Designing a nanobody against a redoxin domain-containing protein

A protein surface that mixes charged and nonpolar side chains poses two problems at once: a binder must cover the greasy patches, and it must compensate any polar group that it separates from water. The target here, a redoxin domain-containing protein from Gemmatimonadota, presented such a surface.

Target sequence: MALDRGDDHGRGRADRDLALGPEPGAGRGGRTARRSGGRGVRGLWRWALPLAAVPVLALLYWGLGQDQRRLPSALEGREAPAFRLANLYNPSDSVSLSDFEGKVVVLNYWASWCIPCIAEHPVLVRLRETYDPEEVALIGVLFQDRPENGMRFIEELGGEWPLVTDPGSLTAIEYGVYGVPETYFIGADGVVALRHDLAVTWELVERNVDSLIVVRDAAGPAGS

Starting nanobody: EVQLLESGGGEVQPGGSLRLSCAASGFTLSIDFMSWYRQAPGKQREWVSTIKMSGKARYAESVKGRFTISRDNAKNTLYLQMSSLRAEDTAVYYCAKINPANLDYYSDVDAADYWGQGTLVTVKP

Folding the sequences together gives this model.
Amino acid sequence: MALDRGDDHGRGRADRDLALGPEPGAGRGGRTARRSGGRGVRGLWRWALPLAAVPVLALLYWGLGQDQRRLPSALEGREAPAFRLANLYNPSDSVSLSDFEGKVVVLNYWASWCIPCIAEHPVLVRLRETYDPEEVALIGVLFQDRPENGMRFIEELGGEWPLVTDPGSLTAIEYGVYGVPETYFIGADGVVALRHDLAVTWELVERNVDSLIVVRDAAGPAGS
Amino acid sequence: EVQLLESGGGEVQPGGSLRLSCAASGFTLSIDFMSWYRQAPGKQREWVSTIKMSGKARYAESVKGRFTISRDNAKNTLYLQMSSLRAEDTAVYYCAKINPANLDYYSDVDAADYWGQGTLVTVKP
């Protein structure tokens, strides 16, 4: 056990080049000639931790440079997850995605603490004013916020569309929403056409909603 | 086609309670302003209450604190819970859908585009 040993005398080993552990000791004569190499190997060990850290830090830095906020949505091209959520202003009232069958749906996740949500809010008001609610439904889901704070946000900024709460973020999890604002554009067929994880612009809203209306109308009488 | 069917009217004693229902069909109740109006004998039809798309409720001053508007979107049904009823609450109560073009003045009688047939509420002396 002399090696675990720490006072270990040498290093034996035998060996040929072997290794040879010298503590101070007496060794064979070849020791001096070969032992100089031993320091070379141990000298490189001192750099192992900093060198191993470089790829980890580089991976972390590279990960920070990735567009983490724009993850590909697994839902684009798939059926939008169903939900039934309590109304923000009237908790005994519930709103389900199925209430809007046959309509283009714009599903917006927001919060009162969300500065970019403030910046996009006029675009949502314009959406509501531009499109017939019987054709295009806008739905706001309050994300990780107190209902009272959400109500205050709406009272100050305006807006008149279905507003719901999401207890435990259960629908946010199903939609893959990790932050706000996020907006899902859902066709009249219930299929997610686009997930947008930044504040919406009018041009984005108009392009996607108009396209989805055209797609709905082209589906023919059964789709209309 | 849009249809509104009121029910739940009847006779009640002063201070009593009554719940009116309005079954809606042909439209999505949760994306409309829905209102209750009433018309007492010999009087003009007057606004009672509105529930907005957001679920926010508004009330005429004469009923504030006594009446509660609500809805059940799964049943596509509007409600008016009336309590502390008074003789002056005797009227035919109408369910109405507000025209989407008229949301800024939803309390006007002219704001509605579809009406129910009405249900009579009588508060006995």

All structures and outcomes came from computational prediction, and none was confirmed by experiment. Residues were numbered sequentially along each chain, without an antibody scheme. The starting nanobody, the first current lead, had no reliable placement on the target.

The first trial made A101L in CDR3, where alanine had no assignable partner. In this variant, predicted binding was weaker than in the current lead. The nanobody still lacked a defined position, so no contacts explained the decline, and alanine stayed.

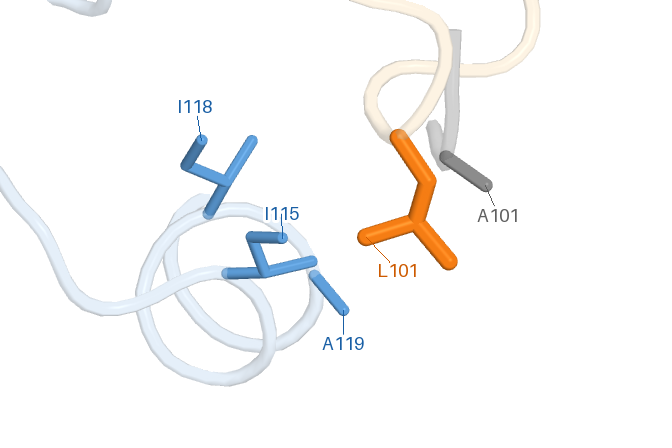
A101L near target Ile115, Ile118 and Ala119, with the old side chain overlaid in gray, the new one orange and target residues blue. Throughout, dashed lines are the polar contacts of just the one model drawn; the text counts only contacts that most of the models share.

The second trial combined S54I in CDR2 with P100Y in CDR3, again with no established contacts to lose. With both introduced, binding was predicted to improve greatly. Binder Ile54 lay against target Tyr89, Glu160 and Leu163 and made backbone hydrogen bonds to Asn87 and Glu160, while binder Tyr100 rested on target Pro133. Added nonpolar surface probably anchored the loops, though the credit could not be divided. Both mutations were kept.

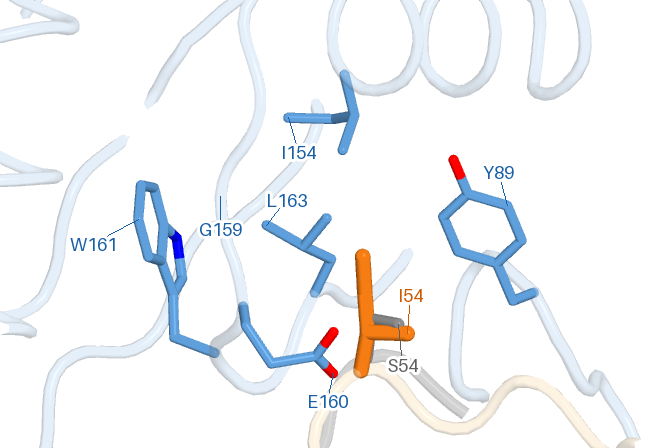
S54I among target Tyr89, Ile154, Glu160 and Leu163.

The third trial made I31L in CDR1, where isoleucine touched target Phe100, Lys103, Pro133, Glu134 and Pro162. The computed verdict was beneficial. Leucine exchanged the Glu134 contact for one with Ala137 and retained the others. Branching farther from the backbone apparently suited this largely nonpolar pocket, and Leu31 joined the current lead.

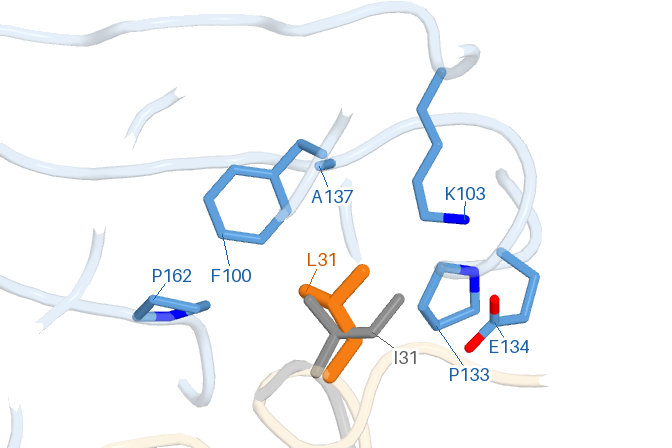
I31L among target Phe100, Lys103, Pro133, Glu134, Ala137 and Pro162.

The fourth trial paired T28H with I51K. In CDR1, Thr28 touched target Phe100 and Lys103, hydrogen-bonded to that lysine and made a backbone hydrogen bond to Glu134; in CDR2, Ile51 only grazed target Asn90. Predicted binding moved sharply downward, and no dependable binding geometry remained. Histidine may have been too large for the threonine's niche, or lysine may have disturbed the base of CDR2.

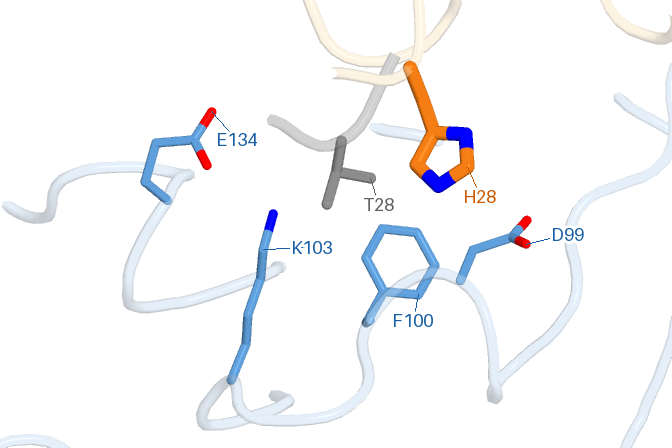
T28H beside target Asp99, Phe100, Lys103 and Glu134.

The fifth trial combined L31I with Y100V. Binder Leu31 occupied its pocket, while Tyr100 leaned on target Arg128 and Pro133 and hydrogen-bonded to the arginine's side chain and backbone. Against the current lead, modelled binding was judged far worse, with no settled pose. Since Ile31 had supported a pose in the second trial, the evidence pointed to valine, which lacks tyrosine's reach and hydroxyl.

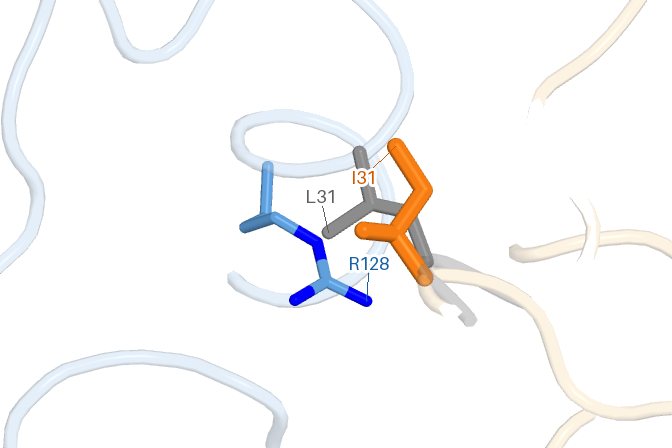
L31I, with target Arg128 drawn.

The sixth trial made K52L in CDR2, where lysine only brushed target Glu160. Predicted binding deteriorated severely, and the nanobody lost its clear placement. So slight a contact did not readily explain this, although the positive charge may have complemented the glutamate at a distance.

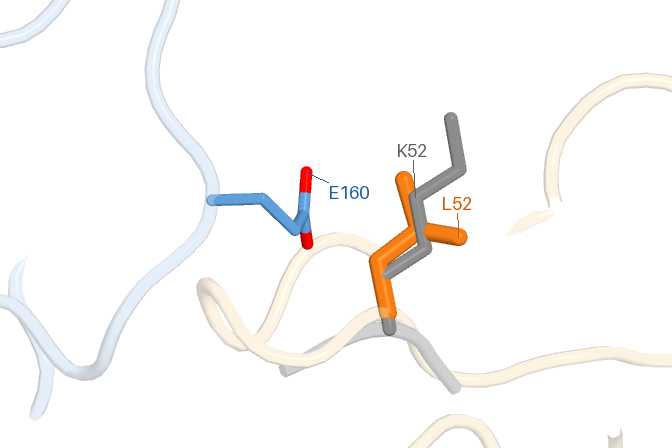
K52L beside target Glu160.

The seventh trial joined L31F, in the pocket, to G55D in CDR2, where glycine made a backbone hydrogen bond to target Asn90. In this variant, the computed association was much weaker, and no contacts could be trusted. Phenylalanine may have overfilled the pocket, or aspartate may have strained a turn that needed glycine's flexibility.

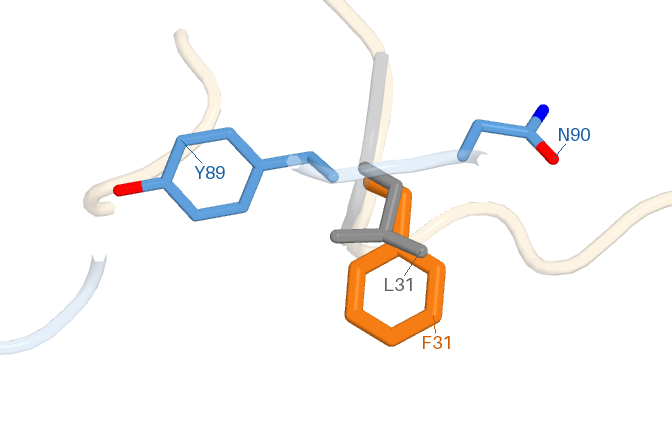
L31F, with target Tyr89 and Asn90 drawn.

The eighth trial made T28R and F33Q in CDR1. Binder Thr28 linked target Phe100, Lys103 and Glu134, and binder Phe33 lay against target Glu160. Introducing the pair was predicted to weaken binding greatly, leaving the interface undefined. Arginine might have repelled Lys103, while glutamine gave up an aromatic face; either could have been responsible.

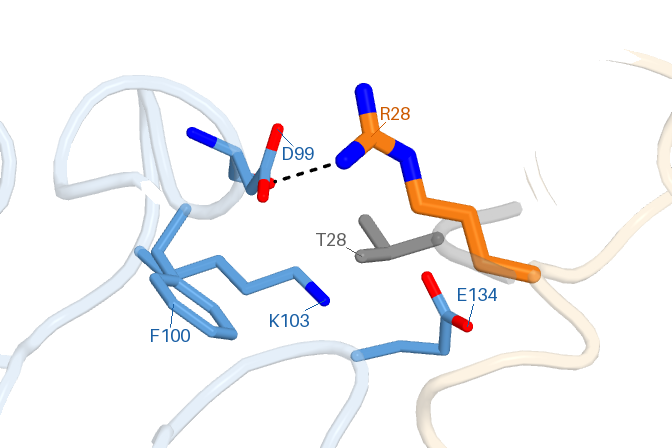
T28R beside target Asp99, Phe100, Lys103 and Glu134.

The ninth trial combined K52N with M53F. Binder Lys52 skimmed target Glu160, while Met53 touched target Arg128 and Glu160 and made a backbone hydrogen bond to the latter. The prediction was strongly detrimental, and no credible arrangement emerged. Losing the charge would fit the K52L result, but a rigid ring might also have fitted poorly where methionine could bend.

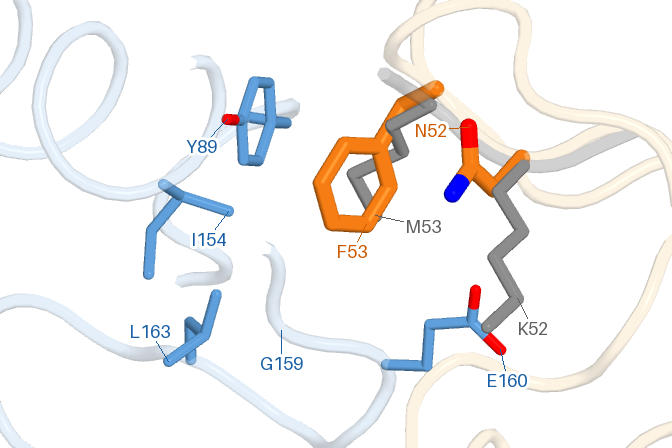
M53F and K52N, with target Tyr89, Ile154, Glu160 and Leu163.

The tenth trial made G55F and Y100F, at residues that hydrogen-bonded to target Asn90 and Arg128, respectively. Expected binding fell steeply, and the pose became uncertain. Removal of the tyrosine hydroxyl and added bulk at the glycine were both plausible causes.

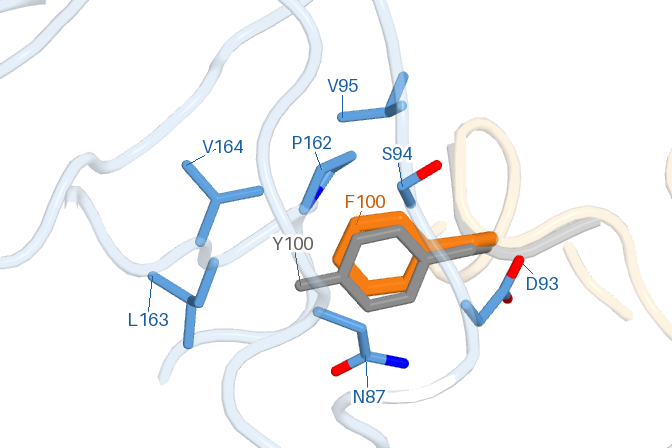
Binder Y100F, with target Asn87, Asp93, Val95 and Pro162.

The eleventh trial made F27K in CDR1, where phenylalanine had only marginal contact with target Glu134. Compared with the current lead, predicted binding was far worse, and the nanobody could not be placed reliably. The contacts offered little explanation; the ring may have supported CDR1 from within. The design from the third trial remained the current lead.

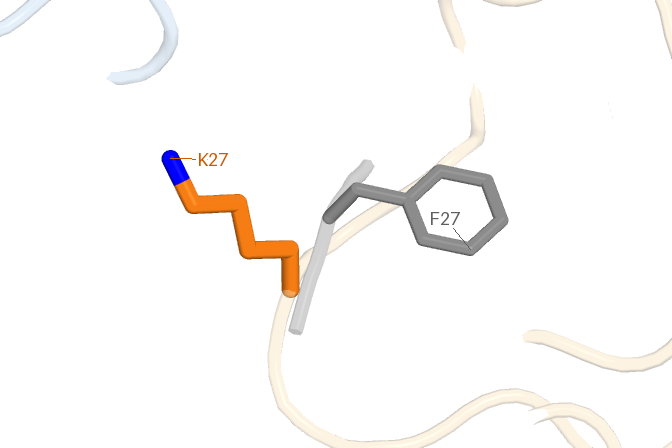
F27K, with no target residue near enough to draw.

The twelfth trial paired D32N in CDR1 with A57T in CDR2. Binder Asp32 sat near the similarly negative target Glu134, and Ala57 had no persistent partner. Modelled binding improved greatly. Asn32 hydrogen-bonded to Glu134, Thr57 just reached target Asn90, and binder Met53 gained contact with target Pro162. Turning repulsion into a hydrogen bond at nearly constant size was the likeliest reason, although neither mutation was tested alone. Both were carried forward.

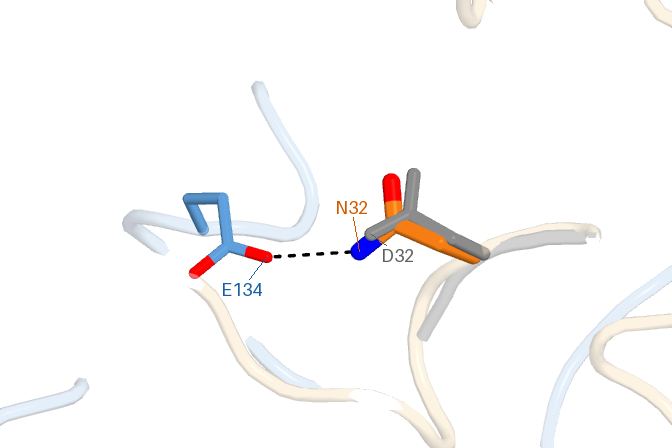
D32N beside target Glu134.

The thirteenth trial combined L31I, in the pocket, with F33W, where phenylalanine met target Glu160. In this variant, the predicted hold on the target was much weaker. Trp33 kept that contact and added a hydrogen bond, but Ile31 lost target Phe100, Lys103 and Ala137 while picking up Glu134, and binder Thr28 also lost Phe100. Poorer pocket filling probably outweighed the new bond, though the larger indole may itself have shifted the loop.

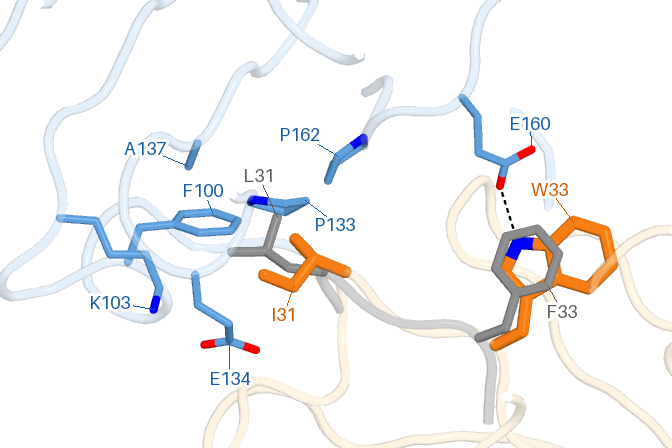
L31I and F33W among target Phe100, Lys103, Pro133, Glu160 and Pro162.

The fourteenth trial made N32Y, replacing the asparagine bonded to target Glu134. With tyrosine introduced, binding was expected to weaken. Tyr32 still hydrogen-bonded to Glu134 and pressed against it and Pro133, but binder Met53 lost target Pro162 and binder Ile54 lost target Leu163. The larger residue seemed to gain local contact at the expense of CDR2.

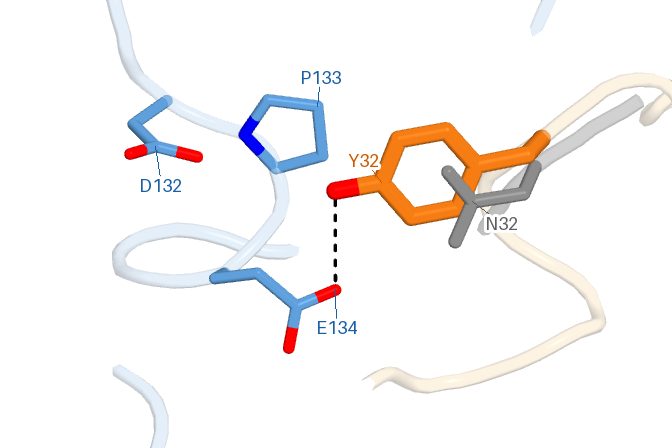
N32Y beside target Asp132, Pro133 and Glu134.

The fifteenth trial made N32K and F33N, changing partners of target Glu134 and Glu160, respectively. The computed effect was detrimental. Lys32 formed a salt bridge with Glu134, but Asn33 made no lasting contact. Binder Met53 and Ile54 lost their backbone hydrogen bonds to Glu160, and Ile54 no longer lay against it. The salt bridge apparently could not repay those losses.

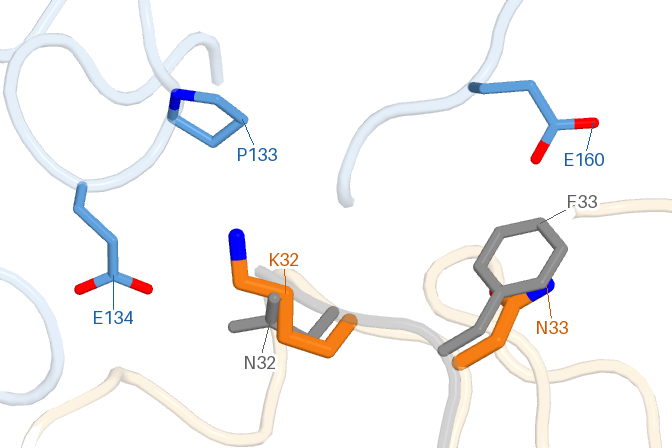
N32K and F33N beside target Pro133, Glu134 and Glu160.

The best design came from the twelfth trial and carried I31L, D32N, S54I, A57T and P100Y. It was predicted to bind far better than the start, through a confidently modelled interface.

Final sequence: EVQLLESGGGEVQPGGSLRLSCAASGFTLSLNFMSWYRQAPGKQREWVSTIKMIGKTRYAESVKGRFTISRDNAKNTLYLQMSSLRAEDTAVYYCAKINYANLDYYSDVDAADYWGQGTLVTVKP

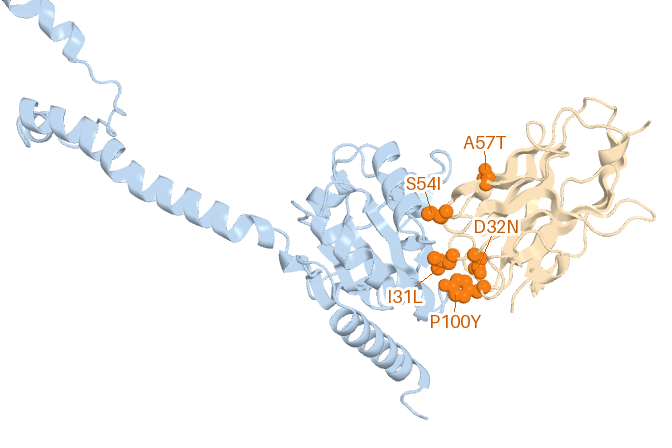
The final complex, with the target pale blue, the binder pale orange and the mutated side chains as orange spheres.

In CDR1, the predictions favored a small polar Thr28 beside target Lys103, Leu31 in the pocket lined by target Phe100, Pro133, Ala137 and Pro162, a compact neutral Asn32 facing target Glu134, and Phe33 against target Glu160. In CDR2, they favored flexible Met53, hydrophobic Ile54 and Gly55, whose backbone hydrogen bonds engaged target Glu160, Asn87 and Asn90. Binder Tyr100 supplied a ring for target Pro133 and hydrogen bonds for Arg128. Untested support came from binder Lys56 on target Tyr89 and from framework Arg71 and Asn73 at target Asp93.

The predictions disfavored replacing binder Phe27 with lysine or Lys52 with leucine, despite their sparse contacts. Variants with extra bulk at binder positions 28, 31 or 55 also fared badly, although always alongside a second mutation. A new hydrogen bond or salt bridge was not favored when it came with a loss of established contacts elsewhere.